A methionine lies in a loop at the center of this binding site on RusA, a crossover junction endodeoxyribonuclease, with charged residues and a greasy helical patch nearby. The binder is a nanobody. Its structures and all effects on binding are computed by a structure prediction model, so they are presumably sensible estimates, but none is measured.

Target sequence: MSKLKLGEELINLTEFFMAMEPPTVTHQEHKVTIVNGRPVFYDPPELKAAKEKLIGNLYKYRIMEPYRTGVRLITKWCFPKKEHKDGEYRITKPDTDNLQKMLKDCMTLVGFWKDDALVASEITEKFWAKTPGIYIRIEEL

Starting nanobody: QVQLVESGGGLVQAEGSLRLSCLVSGDGFKTGQLGWYRQAPGKQREFVARITSIGLTYYADSVRGRFTISKDNSKKTLYLQMGSLQPEDTAVYYCRLISDDDYWGQGTQVTVSS

Numbering is sequential along each chain, not by an antibody scheme. Every mutation is in the nanobody and is made on the working design, the best one so far, which is initially the starting sequence.

## Design 1

What do Y58G and D102S do together?

Result: Predicted affinity is much lower, and the model cannot place the nanobody reliably. In the working design, CDR2's Tyr58 rests against target Tyr59 and Arg62 and hydrogen-bonds to the backbone of target Val110. CDR3's Asp102 forms a salt bridge with target Arg68. Glycine removes the packing surface and serine the charge, so either could be responsible.

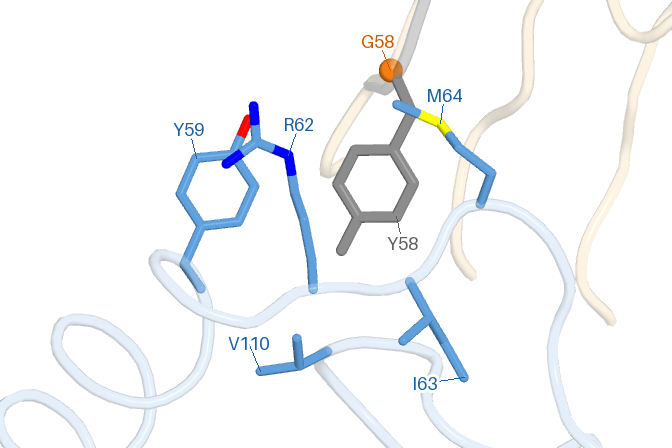
Y58G overlaid on the earlier pose near target Tyr59, Arg62 and Val110, with the old side chain gray, the new one orange and target residues blue. In every panel, a dashed line is a polar contact in that particular model; the text goes by what most predictions agree on, which may be fewer bonds.

## Design 2

How does L56S with I98L fare?

Result: This pair has lower predicted affinity and no dependable pose. Leu56 in CDR2 lies against target Tyr59 and Val110, and Ile98 in CDR3 against target Pro66 and Lys114. Serine offers little nonpolar surface, while leucine keeps isoleucine's size but moves its branch. Their effects cannot be separated.

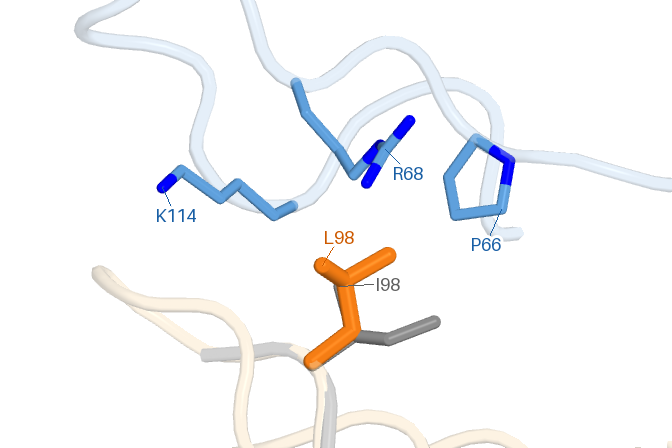
I98L overlaid on the earlier pose, near target Pro66, Arg68 and Lys114.

## Design 3

What happens with T52Y in CDR2?

Result: Predicted affinity is far lower, and the docking becomes uncertain. Thr52 only grazes target Leu109, Val110 and Gly111. Light contact need not mean spare room, and a tyrosine ring is probably too large here.

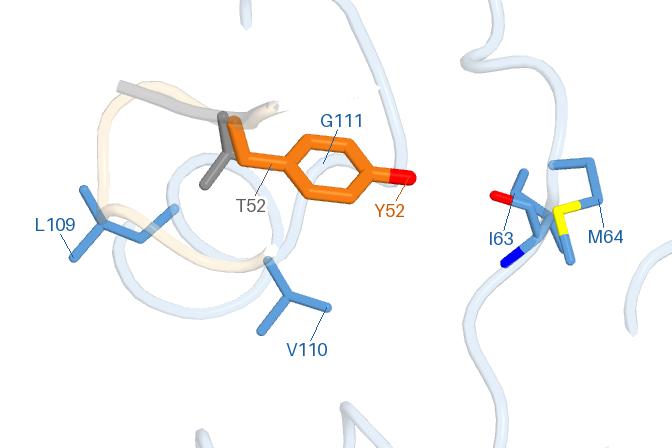
T52Y overlaid on the earlier pose, beside target Leu109, Val110 and Gly111.

## Design 4

What follows from Y58R and D102L?

Result: The model gives much lower affinity and settles on no pose. Arginine would put a positive charge beside target Arg62, where Tyr58 packs, and leucine cannot replace Asp102's salt bridge to target Arg68. Both are plausible costs.

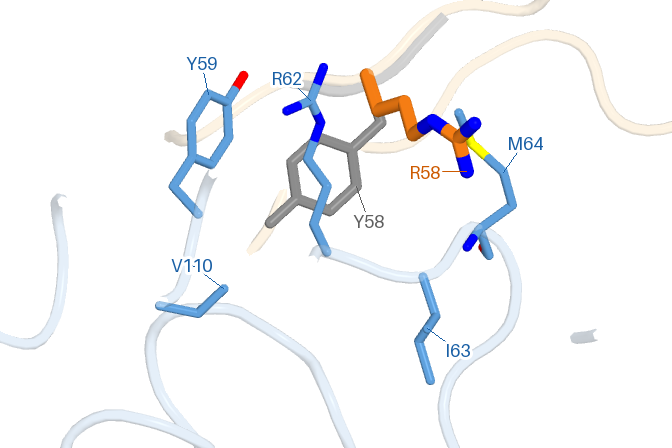
Y58R overlaid on the earlier pose, near target Tyr59, Arg62 and Met64.

## Design 5

Does I54L in CDR2 make a difference?

Result: Predicted affinity is lower, and the pose is no longer trustworthy. Ile54 leans on target Leu109 in the helical patch. Leucine is similarly greasy and the same size, which suggests that side-chain shape matters here.

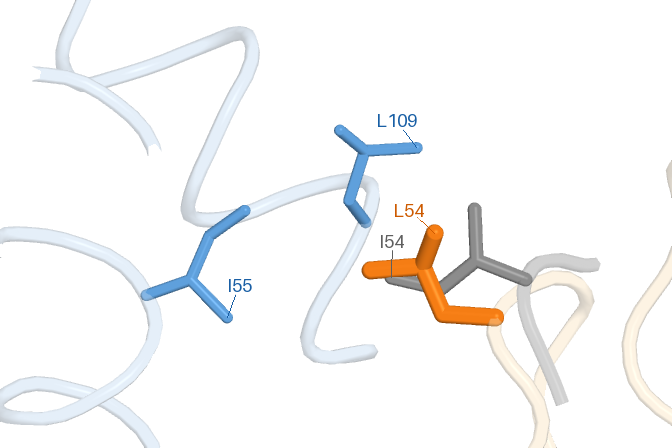
I54L beside target Ile55 and Leu109.

## Design 6

How do I98H and D102G affect binding?

Result: Much lower affinity is predicted, with no convincing placement. Histidine puts a polar ring where Ile98 meets target Pro66 and Lys114. Glycine removes Asp102's pairing with target Arg68 and may loosen CDR3. Either change could undermine this side of the interface.

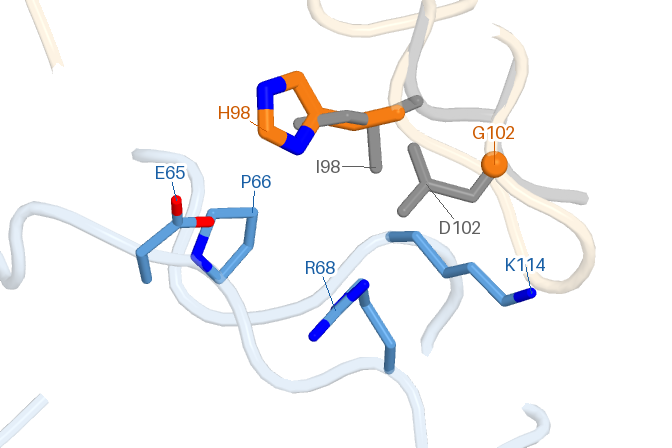
I98H and D102G overlaid on the earlier pose, near target Pro66, Arg68 and Lys114.

## Design 7

What comes of T52Q with Y59M?

Result: Predicted affinity is far lower, and no clear pose emerges. Thr52 brushes target residues 109 to 111, and the nanobody's own Tyr59 only skims target Met64. The longer glutamine may crowd position 52, as tyrosine seems to, though the methionine could also contribute.

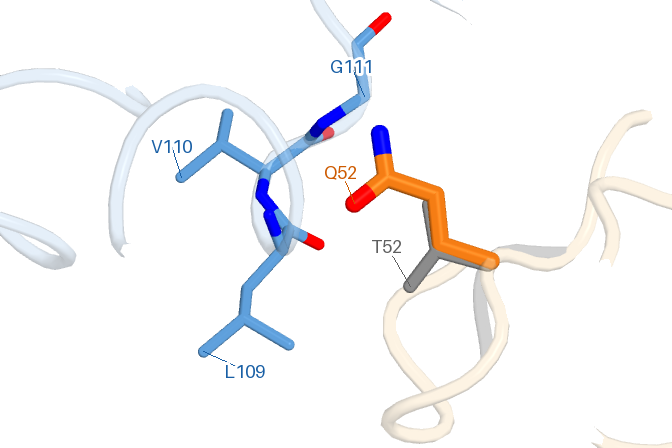
T52Q overlaid on the earlier pose, beside target Leu109, Val110 and Gly111.

## Design 8

What is the effect of Q33S in CDR1?

Result: This single mutation leaves predicted affinity much lower and the pose in doubt. Gln33 hydrogen-bonds to the backbone of target Trp113. Serine can also form hydrogen bonds, but is probably too short to reach this partner.

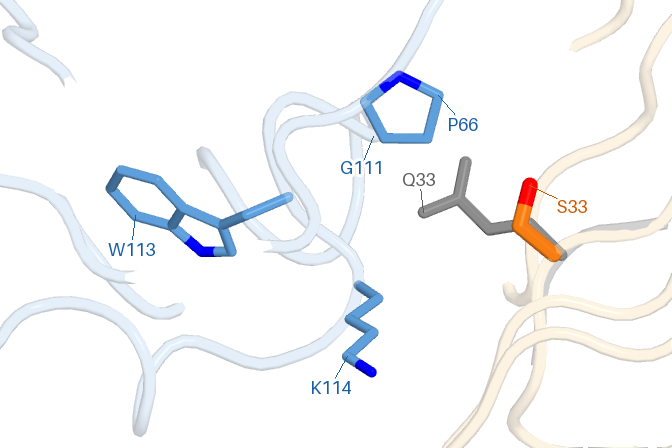
Q33S overlaid on the earlier pose, near target Pro66, Trp113 and Lys114.

## Design 9

How does T52V compare?

Result: Predicted affinity is higher, and T52V enters the working design. Valine keeps threonine's branched shape but swaps its hydroxyl for a methyl. Both make only glancing contact with target Leu109, Val110 and Gly111, so the contacts do not explain the gain.

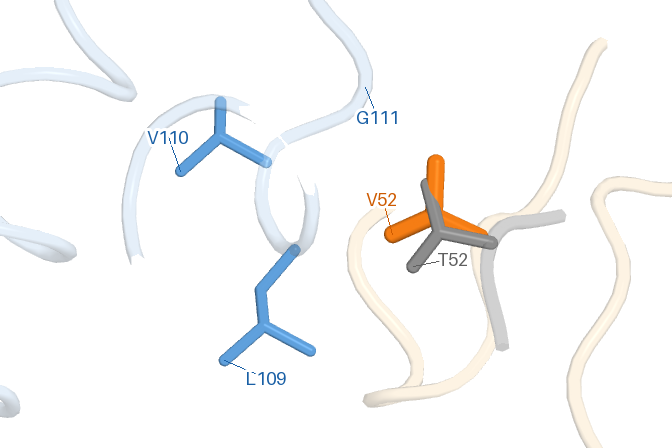
T52V beside target Leu109, Val110 and Gly111.

## Design 10

What does R50I in CDR2 do?

Result: The computed affinity is far lower, and the nanobody has no reliable position. Arg50 hydrogen-bonds to the backbones of target Ile63, Met64 and Gly111 and lies against target Pro66. Isoleucine has neither the reach nor the hydrogen-bond donors, so it likely removes an anchor spanning both target loops.

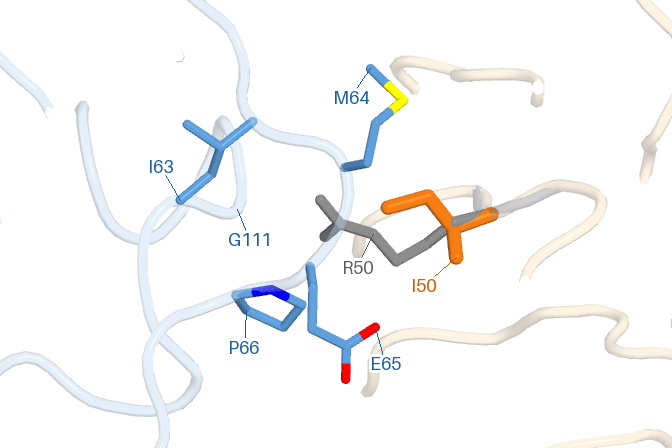
R50I overlaid on the earlier pose, among target Ile63, Met64, Pro66 and Gly111.

## Design 11

What happens when Y58I is paired with S99A?

Result: Predicted affinity is higher, and both mutations are carried forward. Ile58 keeps tyrosine's packing on target Arg62 and Met64, but gives up the contact with target Tyr59 and the hydrogen bond to target Val110. Next door, the nanobody's Thr57 gains a backbone hydrogen bond to target Arg62, while Ile54 loses touch with target Ile55. In CDR3, residue 99 just grazes target Lys114 before and after.

The smaller residue at 58 may let CDR2 settle against the loop, though neither mutation is tested alone. Tyrosine's hydrogen bond is evidently dispensable in this combination.

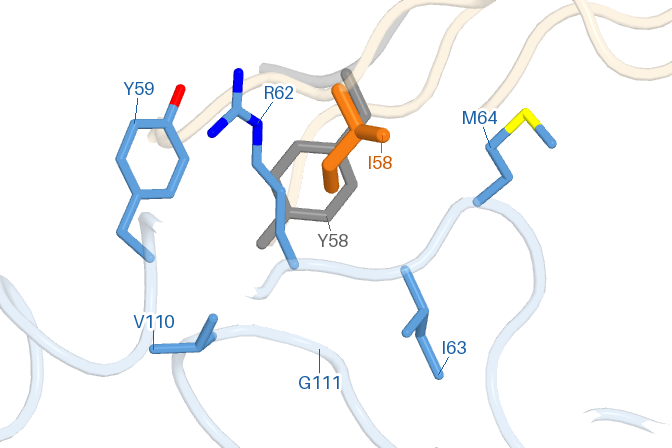
Y58I near target Tyr59, Arg62, Met64 and Val110.

## Design 12

How do K30S and R96L change the picture?

Result: Predicted affinity is much higher, and both join the working design. Residue 30 in CDR1 makes no lasting target contact in either form. Arg96 in CDR3 has a salt bridge with target Glu65, but also sits near the like charge of target Arg68. Leu96 has neither interaction and only brushes that arginine. Meanwhile, the nanobody's Asp102 now packs against target Arg68, and Ile54 regains target Ile55.

Relieving the repulsion may be worth more than the lost salt bridge, although a contribution from K30S cannot be excluded.

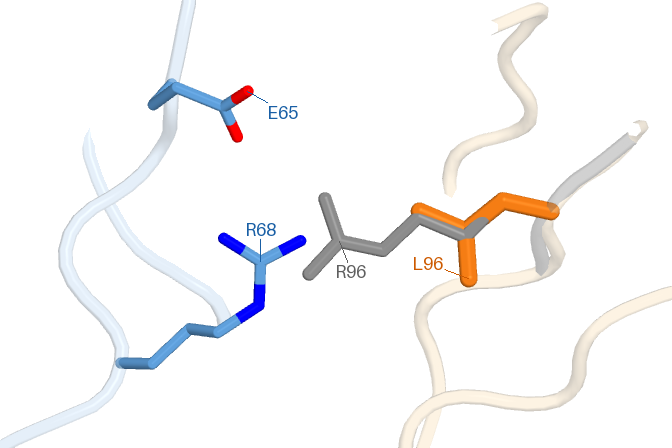
R96L beside target Glu65 and Arg68.

## Design 13

What do L56K and D100L do together?

Result: Lower affinity is predicted, so neither is kept. Lys56 retains leucine's contact with target Tyr59 and adds target Ile55. In CDR3, Leu100 makes a backbone hydrogen bond to target Lys114, which Asp100 only skims. These added contacts do not explain the decline. Possible costs are a charge on the greasy patch and the loss of an acid near a lysine.

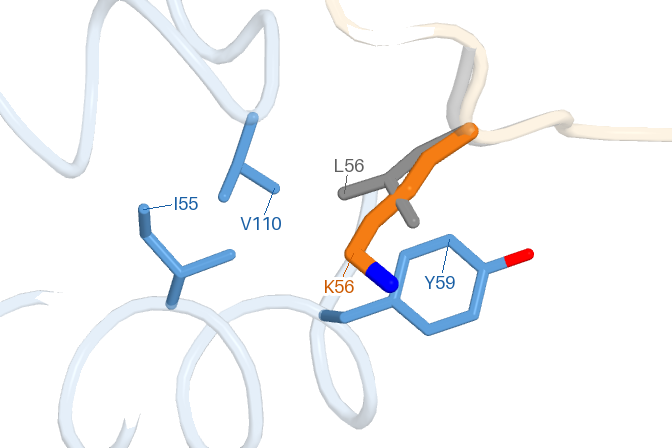
L56K near target Ile55, Tyr59 and Val110.

## Design 14

How does L56Y fare?

Result: Predicted affinity is lower, and Leu56 stays. Tyrosine packs on target Ile55 as well as target Tyr59, leucine's partner. Touching more of the helix need not mean fitting it better, and the contacts leave the loss unexplained.

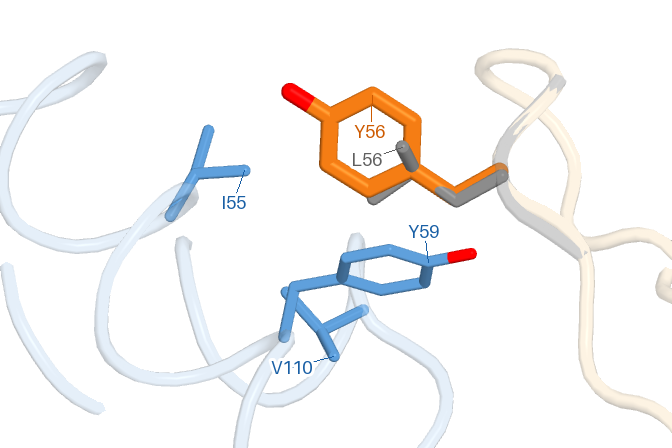
L56Y near target Ile55, Tyr59 and Val110.

## Design 15

What happens with the reversal V52T?

Result: Predicted affinity is about the same, and the working design keeps valine. Where Val52 makes only light contact, Thr52 now hydrogen-bonds to the backbone of target Leu109 and packs on target Val110, which the nanobody's Leu56 also reaches. Valine's earlier advantage seems to depend on the rest of the sequence, and both compact residues suit this design.

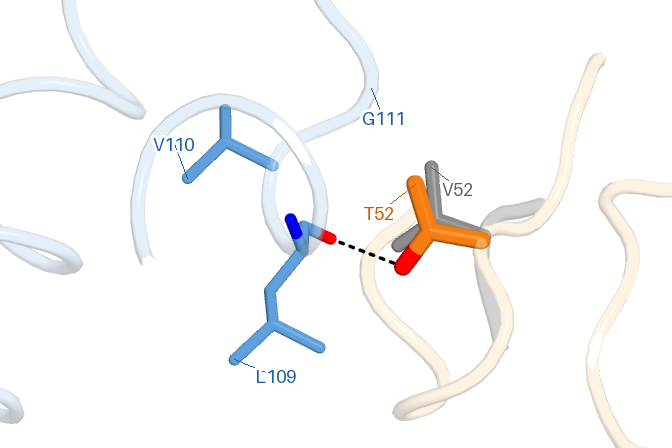
V52T beside target Leu109, Val110 and Gly111.

## Design 16

What is the effect of D101S with D102P in CDR3?

Result: The pair has far lower predicted affinity and no credible pose. Asp101 only brushes target Lys114, while Asp102 both packs and forms a salt bridge with target Arg68. The mutations strip negative charge from a loop facing basic residues, and proline may also distort it.

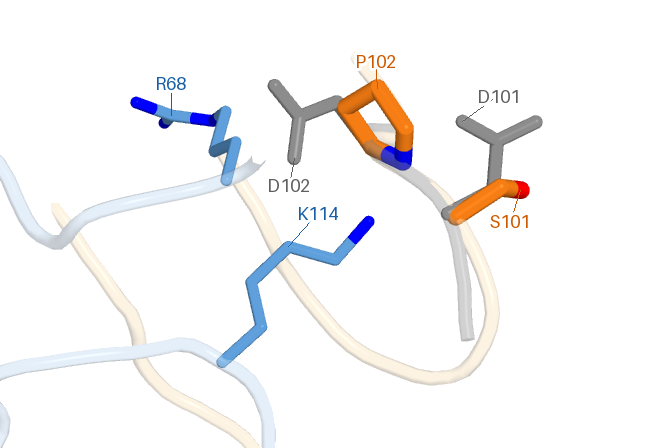
D101S and D102P overlaid on the earlier pose, near target Arg68 and Lys114.

## Design 17

How does L56I with I98L compare?

Result: Predicted affinity is lower, and the working design is unchanged. Ile56 adds target Val110 to the contact with target Tyr59, and Leu98 meets target Pro66 and Lys114 as isoleucine does. The nanobody's Asp102 gains a salt bridge to target Lys114 but stops packing on target Arg68, and Thr57 loses its backbone hydrogen bond to target Tyr59. Altered branching may shift these neighbors unfavorably, though either mutation could be the cause.

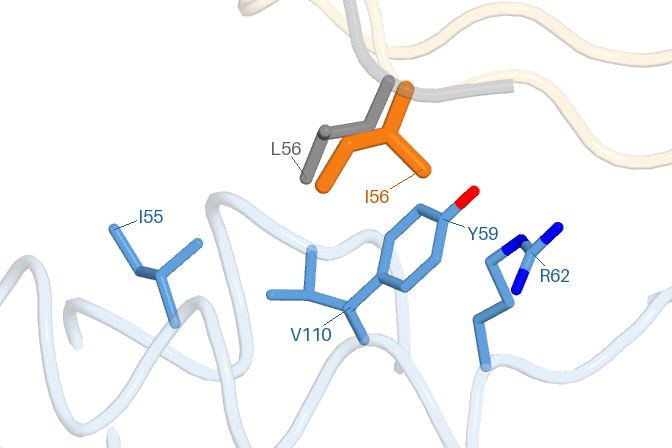
L56I near target Ile55, Tyr59, Arg62 and Val110.

## The best design

Design 12 is the best overall, with a confidently modelled interface and much higher predicted affinity than the start. It carries K30S, T52V, Y58I, R96L and S99A.

Final nanobody: QVQLVESGGGLVQAEGSLRLSCLVSGDGFSTGQLGWYRQAPGKQREFVARIVSIGLTIYADSVRGRFTISKDNSKKTLYLQMGSLQPEDTAVYYCLLIADDDYWGQGTQVTVSS

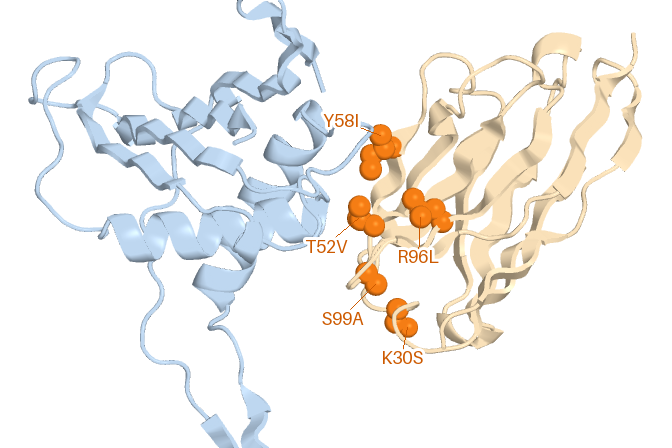
The whole final complex, with the target pale blue, the nanobody pale orange and side chains that differ from the start as orange spheres.

## What this target wants

The predictions favor long polar side chains that reach the target's backbone: Arg50 for target Ile63, Met64 and Gly111, and Gln33 for target Trp113. The shorter replacement tried at each is very costly. Framework Tyr37 and Phe47 meet target Glu65 and Met64, but are never varied.

Across the nonpolar surfaces, the predictions favor aliphatic residues of particular shapes: Ile54 on target Ile55 and Leu109, Leu56 on target Tyr59, Ile58 on target Arg62 and Met64, and Ile98 on target Pro66 and Lys114. Thr57 adds backbone hydrogen bonds, and position 52 suits compact valine or threonine.

Near target Arg68, they favor an acid at 102 and an uncharged residue at 96. That evidence, like the evidence for positions 58 and 98, comes only from paired mutations.

The predictions argue against bulk at 52, an aromatic ring at 56, removing the acid at 102 and assuming that leucine and isoleucine are interchangeable. Extra contacts alone are a poor guide to predicted affinity at this site.